Engineer: What surface does this nanobody cover on its target, a PIG-L family deacetylase from Chloroflexota?

Target: MTTTGTPTTSLHELAGYYDAIYLSPHLDDAILSCGGQIAQCTRRGQRILIVTVMAGDPQEDVENDYIRSLHERWALGRDAAAQRRAEDIAACAILGADPLHWSLPDCIYRLHPVDGRPLYVSDDDIFGDVHPSEQPLVEQIAEWLKTLPAHARCYAPLTVGHHVDHLLVAEAAQRAFGSALYFYEDYPYAQQTDKLKAVIDPSSLSWTPTVVPLSEADLAAKIEAILAYRSQLSTFFTDRADLERQVKGYAASVGGERIWQKRQG

Starting nanobody: QLQLVESGGGLVQAGGSMRLSCAASGFTFIPGMGWHRQAPGKQRELVAKISRVATRYDDSVKGRFTISRDNTKNTVYLQMNSLKVEDTAVYYCAALGVSGVTAEYYWGQGTQVTVSS

Predicted structure:
Amino acid sequence: MTTTGTPTTSLHELAGYYDAIYLSPHLDDAILSCGGQIAQCTRRGQRILIVTVMAGDPQEDVENDYIRSLHERWALGRDAAAQRRAEDIAACAILGADPLHWSLPDCIYRLHPVDGRPLYVSDDDIFGDVHPSEQPLVEQIAEWLKTLPAHARCYAPLTVGHHVDHLLVAEAAQRAFGSALYFYEDYPYAQQTDKLKAVIDPSSLSWTPTVVPLSEADLAAKIEAILAYRSQLSTFFTDRADLERQVKGYAASVGGERIWQKRQG
Amino acid sequence: QLQLVESGGGLVQAGGSMRLSCAASGFTFIPGMGWHRQAPGKQRELVAKISRVATRYDDSVKGRFTISRDNTKNTVYLQMNSLKVEDTAVYYCAALGVSGVTAEYYWGQGTQVTVSS
């Protein structure tokens, strides 16, 4: 007699050393930007952890026109975060990486602590400045980051595109780890040259790029993992062919995937 | 409906070899599969896992065990060489099943591996 065992939804062994940790603001960001290099690393036997910071459920039933429009685009209902977490687990499993999901909700679900009003209710809001009431969140995230397993390398978003959650994660990572960070270009926003240039300050000459070349197998694995984020595909791509075209096209234009480091001197 | 069937366990002398098999049925897509083991009085622990791109092994079995996968049959194998008495355990096959709002590993019933000195 064969029985189905009790399902396990996440990693139960996060102890030990990781060769690299990738910080993902949302459920997709790290793999959209770095899926090829992650596949390359895991193929070589490296342990890779992908930490999604804003992976939580809303604390309250938050509803407004903006959330409704996004859920329609995603074809998701009130359990949207749970389905997106399942998509991320599948994407990580495809690449052989370990997922970790933290409980902060996406910015669209966050409420002002005093009056309970939604903080971010439009595209202009989520690509604008971090709301002043959320300054304490940077320190909270930074303290959580200090609890992560020992690791050789840590990757944070460069914040191409100026999304408030990417800004929060990048600032917290800089506070927690200082100058020891690597920064990935936030794909697909990095395809827009003006958005990349807005973040890289050529007058300071403080940034050093490194391109990670991708094999055909690395790129195929990245595409397969991106396809696991089924609810998010319509945000960026019209169909599978468009996804392959855009992802392959950007990789070809860069020579792979590009990582940045701040120079200290 | 979703089922994992292990085979190949049994008794073997130390230094010997054994091959485990696990066939998955009812799954549409399996992003990852693997083997875990549970020795008496211990917690279940990872032995090896295999994804589309990579394999990972517990340090205690590296160089001795090899995980492989036949995608056309949805079957995962564990070739165990140079077996030691401490490899004695129930070995469980696992496969990731993804549906709707859940992504969970499904487990077989396990197969006993006993290594005698």

Analyst: It covers a largely nonpolar helical patch, including target Ala86, Ile89, Ala90, Ala93 and Ile94, bordered by the charged Arg47, Asp98 and Glu224. Numbering is sequential along each chain, without an antibody scheme. All structures and outcomes here are computed predictions, not experimental findings.

Engineer: Binder Lys49 in CDR2 forms a salt bridge with target Asp98. What does K49L do?

Analyst: It is predicted to boost binding, so this design becomes the template, the base for further changes. Leu49 makes no steady target contact, and binder Pro31 loses target Ala93, so the contacts don't explain the gain.

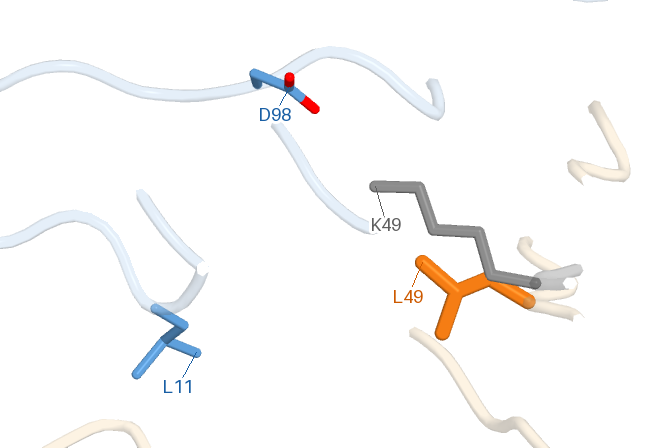
K49L near target Leu11 and Asp98, with the old side chain gray, the new one orange and target residues blue. Throughout, dashed lines are the polar contacts of just the one model drawn; the text follows the consensus of the predictions, so the two can differ.

Engineer: Binder Ala54 rests on target Thr42, and binder Val101 on target Asp79, Ala82 and Gln83. How does A54V/V101I fare?

Analyst: That design is a far poorer predicted binder, with no reliable placement on the target. Both side chains grow, so crowding is possible, but neither can be blamed alone.

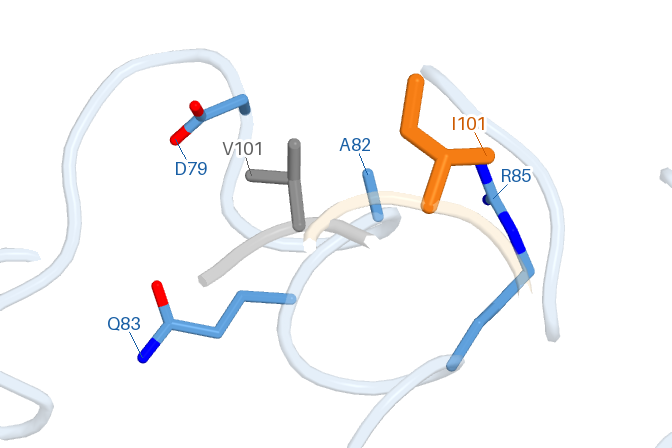
V101I laid onto the template's pose, beside target Asp79, Ala82, Gln83 and Arg85.

Engineer: What about F29L/R52H? Both binder residues lie against target Ile94, and Arg52 also shares a backbone hydrogen bond with it.

Analyst: The pair is predicted to diminish binding. His52 touches and hydrogen-bonds to target Glu224, while Leu29 has no lasting contact. Uncovering the hydrophobic Ile94 probably costs more than the new bond returns.

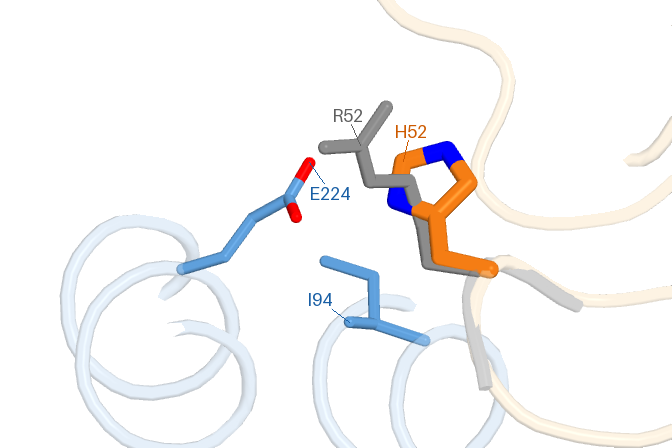
R52H with target Ile94 and Glu224.

Engineer: Binder Gly32 in CDR1 has no steady partner on the target. What happens with G32E?

Analyst: The result is a poorer predicted binder. Glu32 grazes target Leu11 and Ala93, binder Pro31 regains Ala93, and binder His36 engages Leu11. However, binder Ser51 loses its hydrogen bond to the target's Ile94 backbone, and CDR3 loses contacts with target Ala86 and Asp79. The glutamate may shift how the nanobody sits.

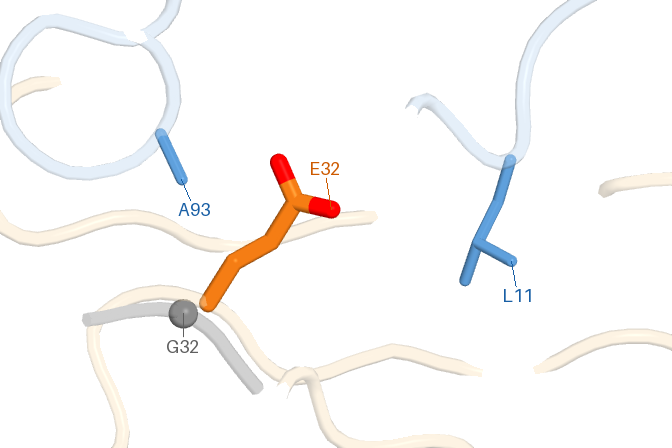
G32E with target Leu11 and Ala93.

Engineer: And G32E/V101S, which replaces that glycine along with the valine lying on target Asp79, Ala82 and Gln83?

Analyst: Together they are predicted to boost binding, and both enter the template. Glu32 brushes target Ala93, binder Pro31 returns to it, and Ser101 rests on target Gln83. Since G32E alone does worse, the serine earns the credit in this background. A small polar side chain may suit this polar edge better than a branched hydrophobic one.

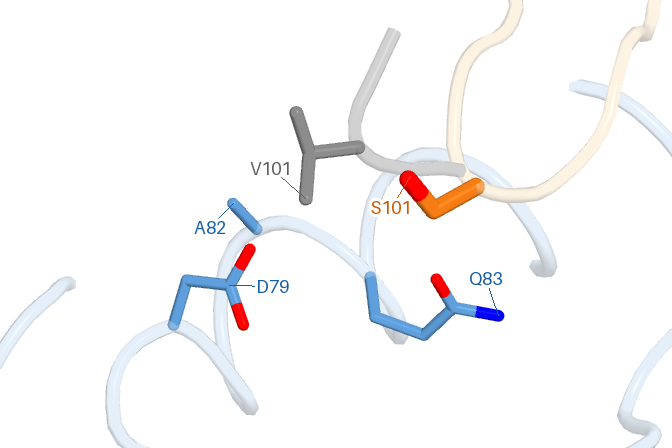
V101S with target Asp79, Ala82 and Gln83.

Engineer: Binder Ala95 in CDR3 makes no consistent target contact. Does A95I matter?

Analyst: Predicted binding is essentially unchanged, so the template keeps alanine. Ile95 finds no partner either, which may explain the tolerance, although binder Val53 loses target Ala39 and Arg43.

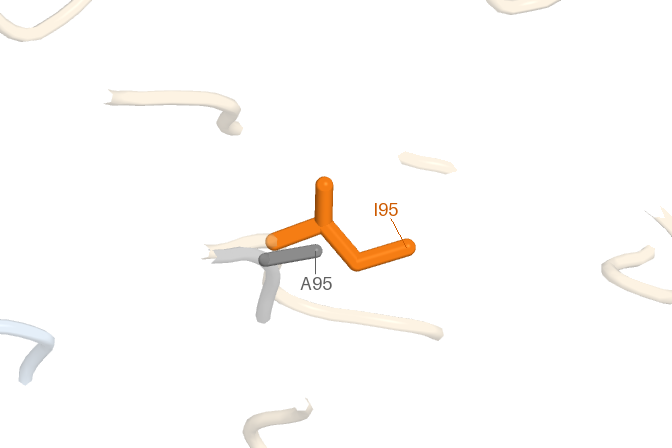
A95I, with no target residue near enough to draw.

Engineer: Binder Glu32 only skims target Ala93, and binder Gly97 has no regular contact. What comes of E32M/G97Y?

Analyst: It gives a better predicted binder and the new template. Met32 settles against Ala93, and binder Arg52 gains packing against target Glu224. Methionine plausibly suits the nonpolar patch better than a carboxylate does. Tyr97 makes no steady contact but might stiffen CDR3, so the credit can't be divided.

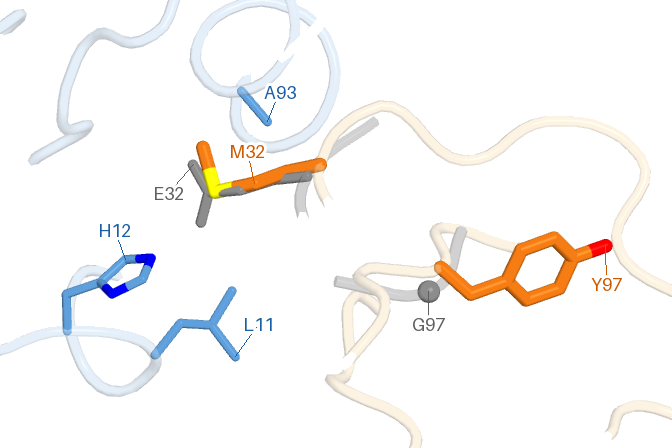
E32M/G97Y with target Leu11, His12 and Ala93.

Engineer: With binder Met32 on target Ala93 and binder Tyr105 on target Leu11, what does M32D/Y105T do?

Analyst: It is predicted to diminish binding sharply, and no dependable pose emerges. Both changes put short polar groups opposite nonpolar residues, which probably sacrifices packing.

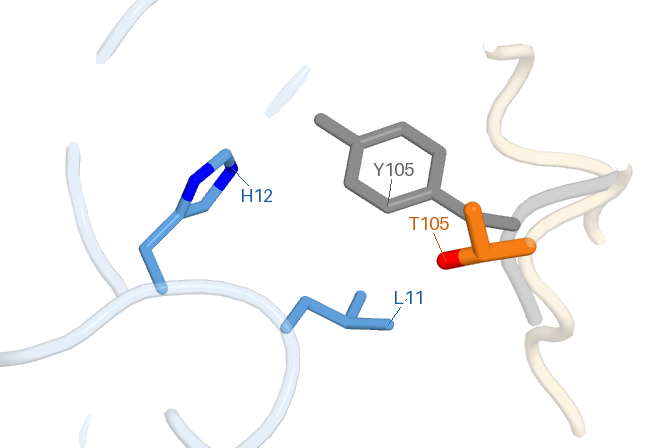
Y105T laid onto the template's pose, near target Leu11 and His12.

Engineer: Consider P31I/R56W. Binder Pro31 covers target Ala90 and Ala93. Binder Arg56 forms a salt bridge with target Asp98 while lying against the like-charged target Arg47.

Analyst: This is a much poorer predicted binder, whose position on the target is uncertain. Tryptophan removes the charge repulsion but also the salt bridge, and losing proline may reshape CDR1. Either could be responsible.

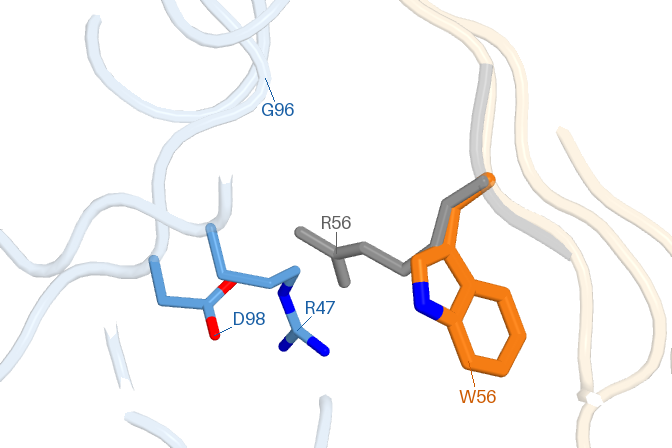
R56W laid onto the template's pose, near target Arg47, Gly96 and Asp98.

Engineer: How about A54F alone, where the binder's alanine meets target Thr42?

Analyst: The change is predicted to diminish binding. Phe54 reaches target Thr42, Leu95 and Gly96, but its neighbours rearrange. Target Ile94 trades binder Phe29 and Arg52 for Ser51 and Val53, Phe29 moves to target Ala90, and binder Pro31 leaves target Ala93. The ring seems to gain its contacts by displacing a better fit.

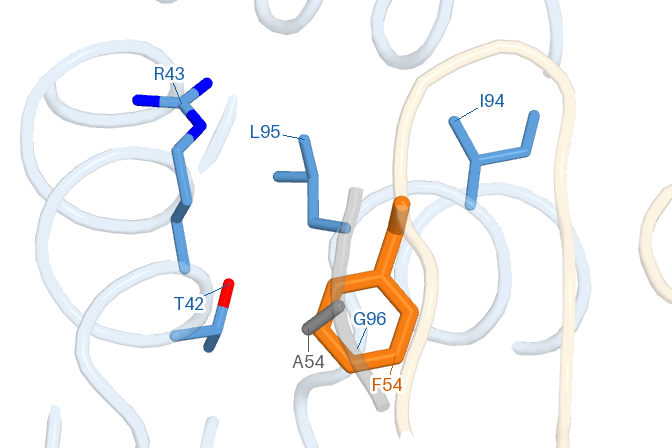
A54F with target Thr42, Arg43, Ile94, Leu95 and Gly96.

Engineer: R56N/T102V replaces the arginine touching target Arg47 and Asp98, plus a threonine that just reaches target Ala86. What follows?

Analyst: A far poorer predicted binder results. Asn56 only grazes target Arg47 and Gly96, while Val102 keeps the faint Ala86 contact. The missing Asp98 salt bridge is the likelier cause, though it isn't isolated.

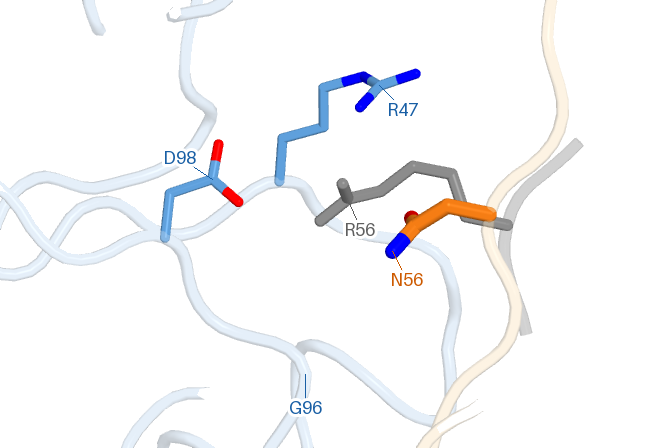
R56N with target Arg47, Gly96 and Asp98.

Engineer: Binder Ser51 lightly touches the target from Ala93 through Gly96. What does S51T bring?

Analyst: Predicted binding stays about level, and serine remains in the template. Thr51 meets target Ala93 and Gly96 and hydrogen-bonds to the Ile94 backbone, while binder Tyr105 adds target Pro7. There appears to be room for a methyl group, but extra contacts need not mean a better design.

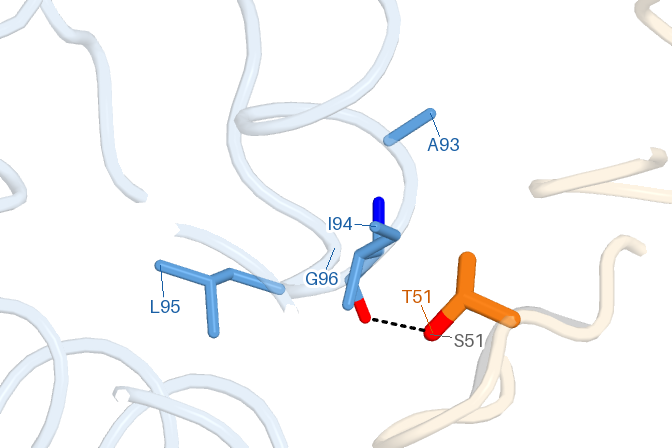
S51T with target Ala93, Ile94, Leu95 and Gly96.

Engineer: And R56Y/Y105Q, changing the binder's partners for target Asp98 and Leu11?

Analyst: These changes are predicted to diminish binding greatly, leaving no trustworthy pose. Tyrosine cannot supply the positive charge, and glutamine probably covers leucine less well than an aromatic ring.

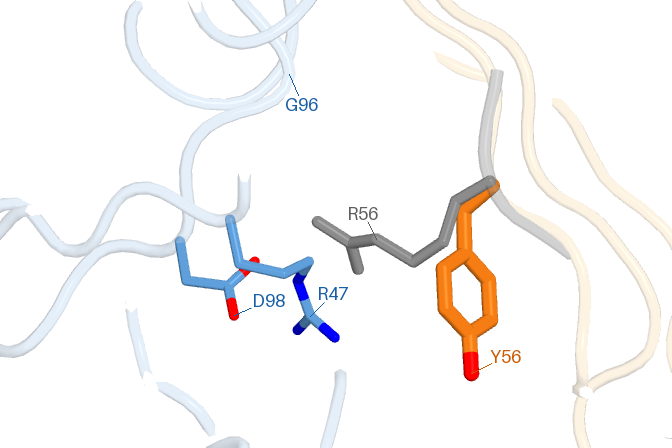
R56Y laid onto the template's pose, beside target Arg47, Gly96 and Asp98.

Engineer: What of P31L/R56Y, replacing the proline on target Ala90 and Ala93 along with that same salt-bridging arginine?

Analyst: It too is a much poorer predicted binder and cannot be placed reliably. Every design lacking binder Arg56 falls far behind, suggesting its salt bridge matters, though each carries a second change.

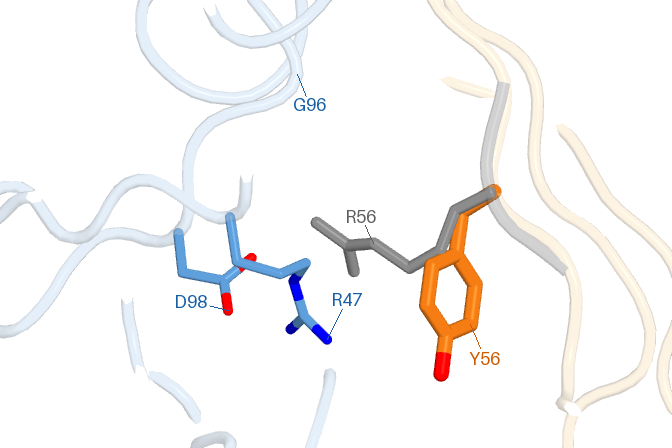
R56Y from P31L/R56Y laid onto the template's pose, with target Arg47, Gly96 and Asp98.

Engineer: P31A/Y105E alters that proline and the tyrosine on target Leu11. How does it compare?

Analyst: It is predicted to diminish binding severely. Glu105 contacts target Thr9 and Leu11 and hydrogen-bonds to Ser10 and the Leu11 backbone. Yet Ala31 merely skims target Ala90, Ala93 and Ile94, and binder Val98 and Ser101 lose their packing against target Ala86, Ala82 and Gln83. New bonds to the loop apparently cannot make up for lost helix packing.

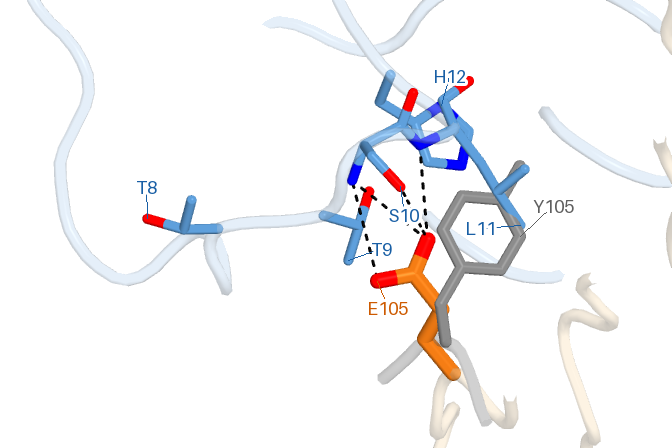
Y105E with target Thr8, Thr9, Ser10, Leu11 and His12.

Engineer: Which design is best overall?

Analyst: The template carrying G32M/K49L/G97Y/V101S relative to the start, a far better predicted binder than the original.

Its sequence: QLQLVESGGGLVQAGGSMRLSCAASGFTFIPMMGWHRQAPGKQRELVALISRVATRYDDSVKGRFTISRDNTKNTVYLQMNSLKVEDTAVYYCAALYVSGSTAEYYWGQGTQVTVSS

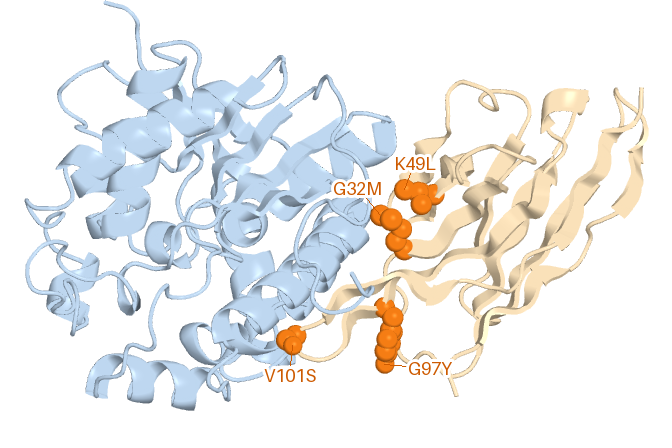
The final complex, with the target pale blue, the binder pale orange and side chains that differ from the start as orange spheres.

Engineer: What does this target want from a binder?

Analyst: The predictions favor nonpolar cover for its helical patch: binder Phe29, Pro31 and Met32 over target Ala90, Ala93 and Ile94, and binder Leu96, Val98 and Ala103 around target Ala86 and Ile89. Binder Val53 on target Leu95 and the aromatic binder Tyr105 on target Leu11 extend that cover.

At the rim, they favor binder Arg52 and Arg56 pairing with target Glu224 and Asp98 respectively, although leucine beats a salt-bridging lysine at binder position 49. Binder position 54 does best small, and 101 small and polar. With many changes paired, individual roles remain inferences, but the predictions argue against bulk at 54, acidic residues at 32, replacing Pro31 or Arg56, and trading central packing for peripheral hydrogen bonds.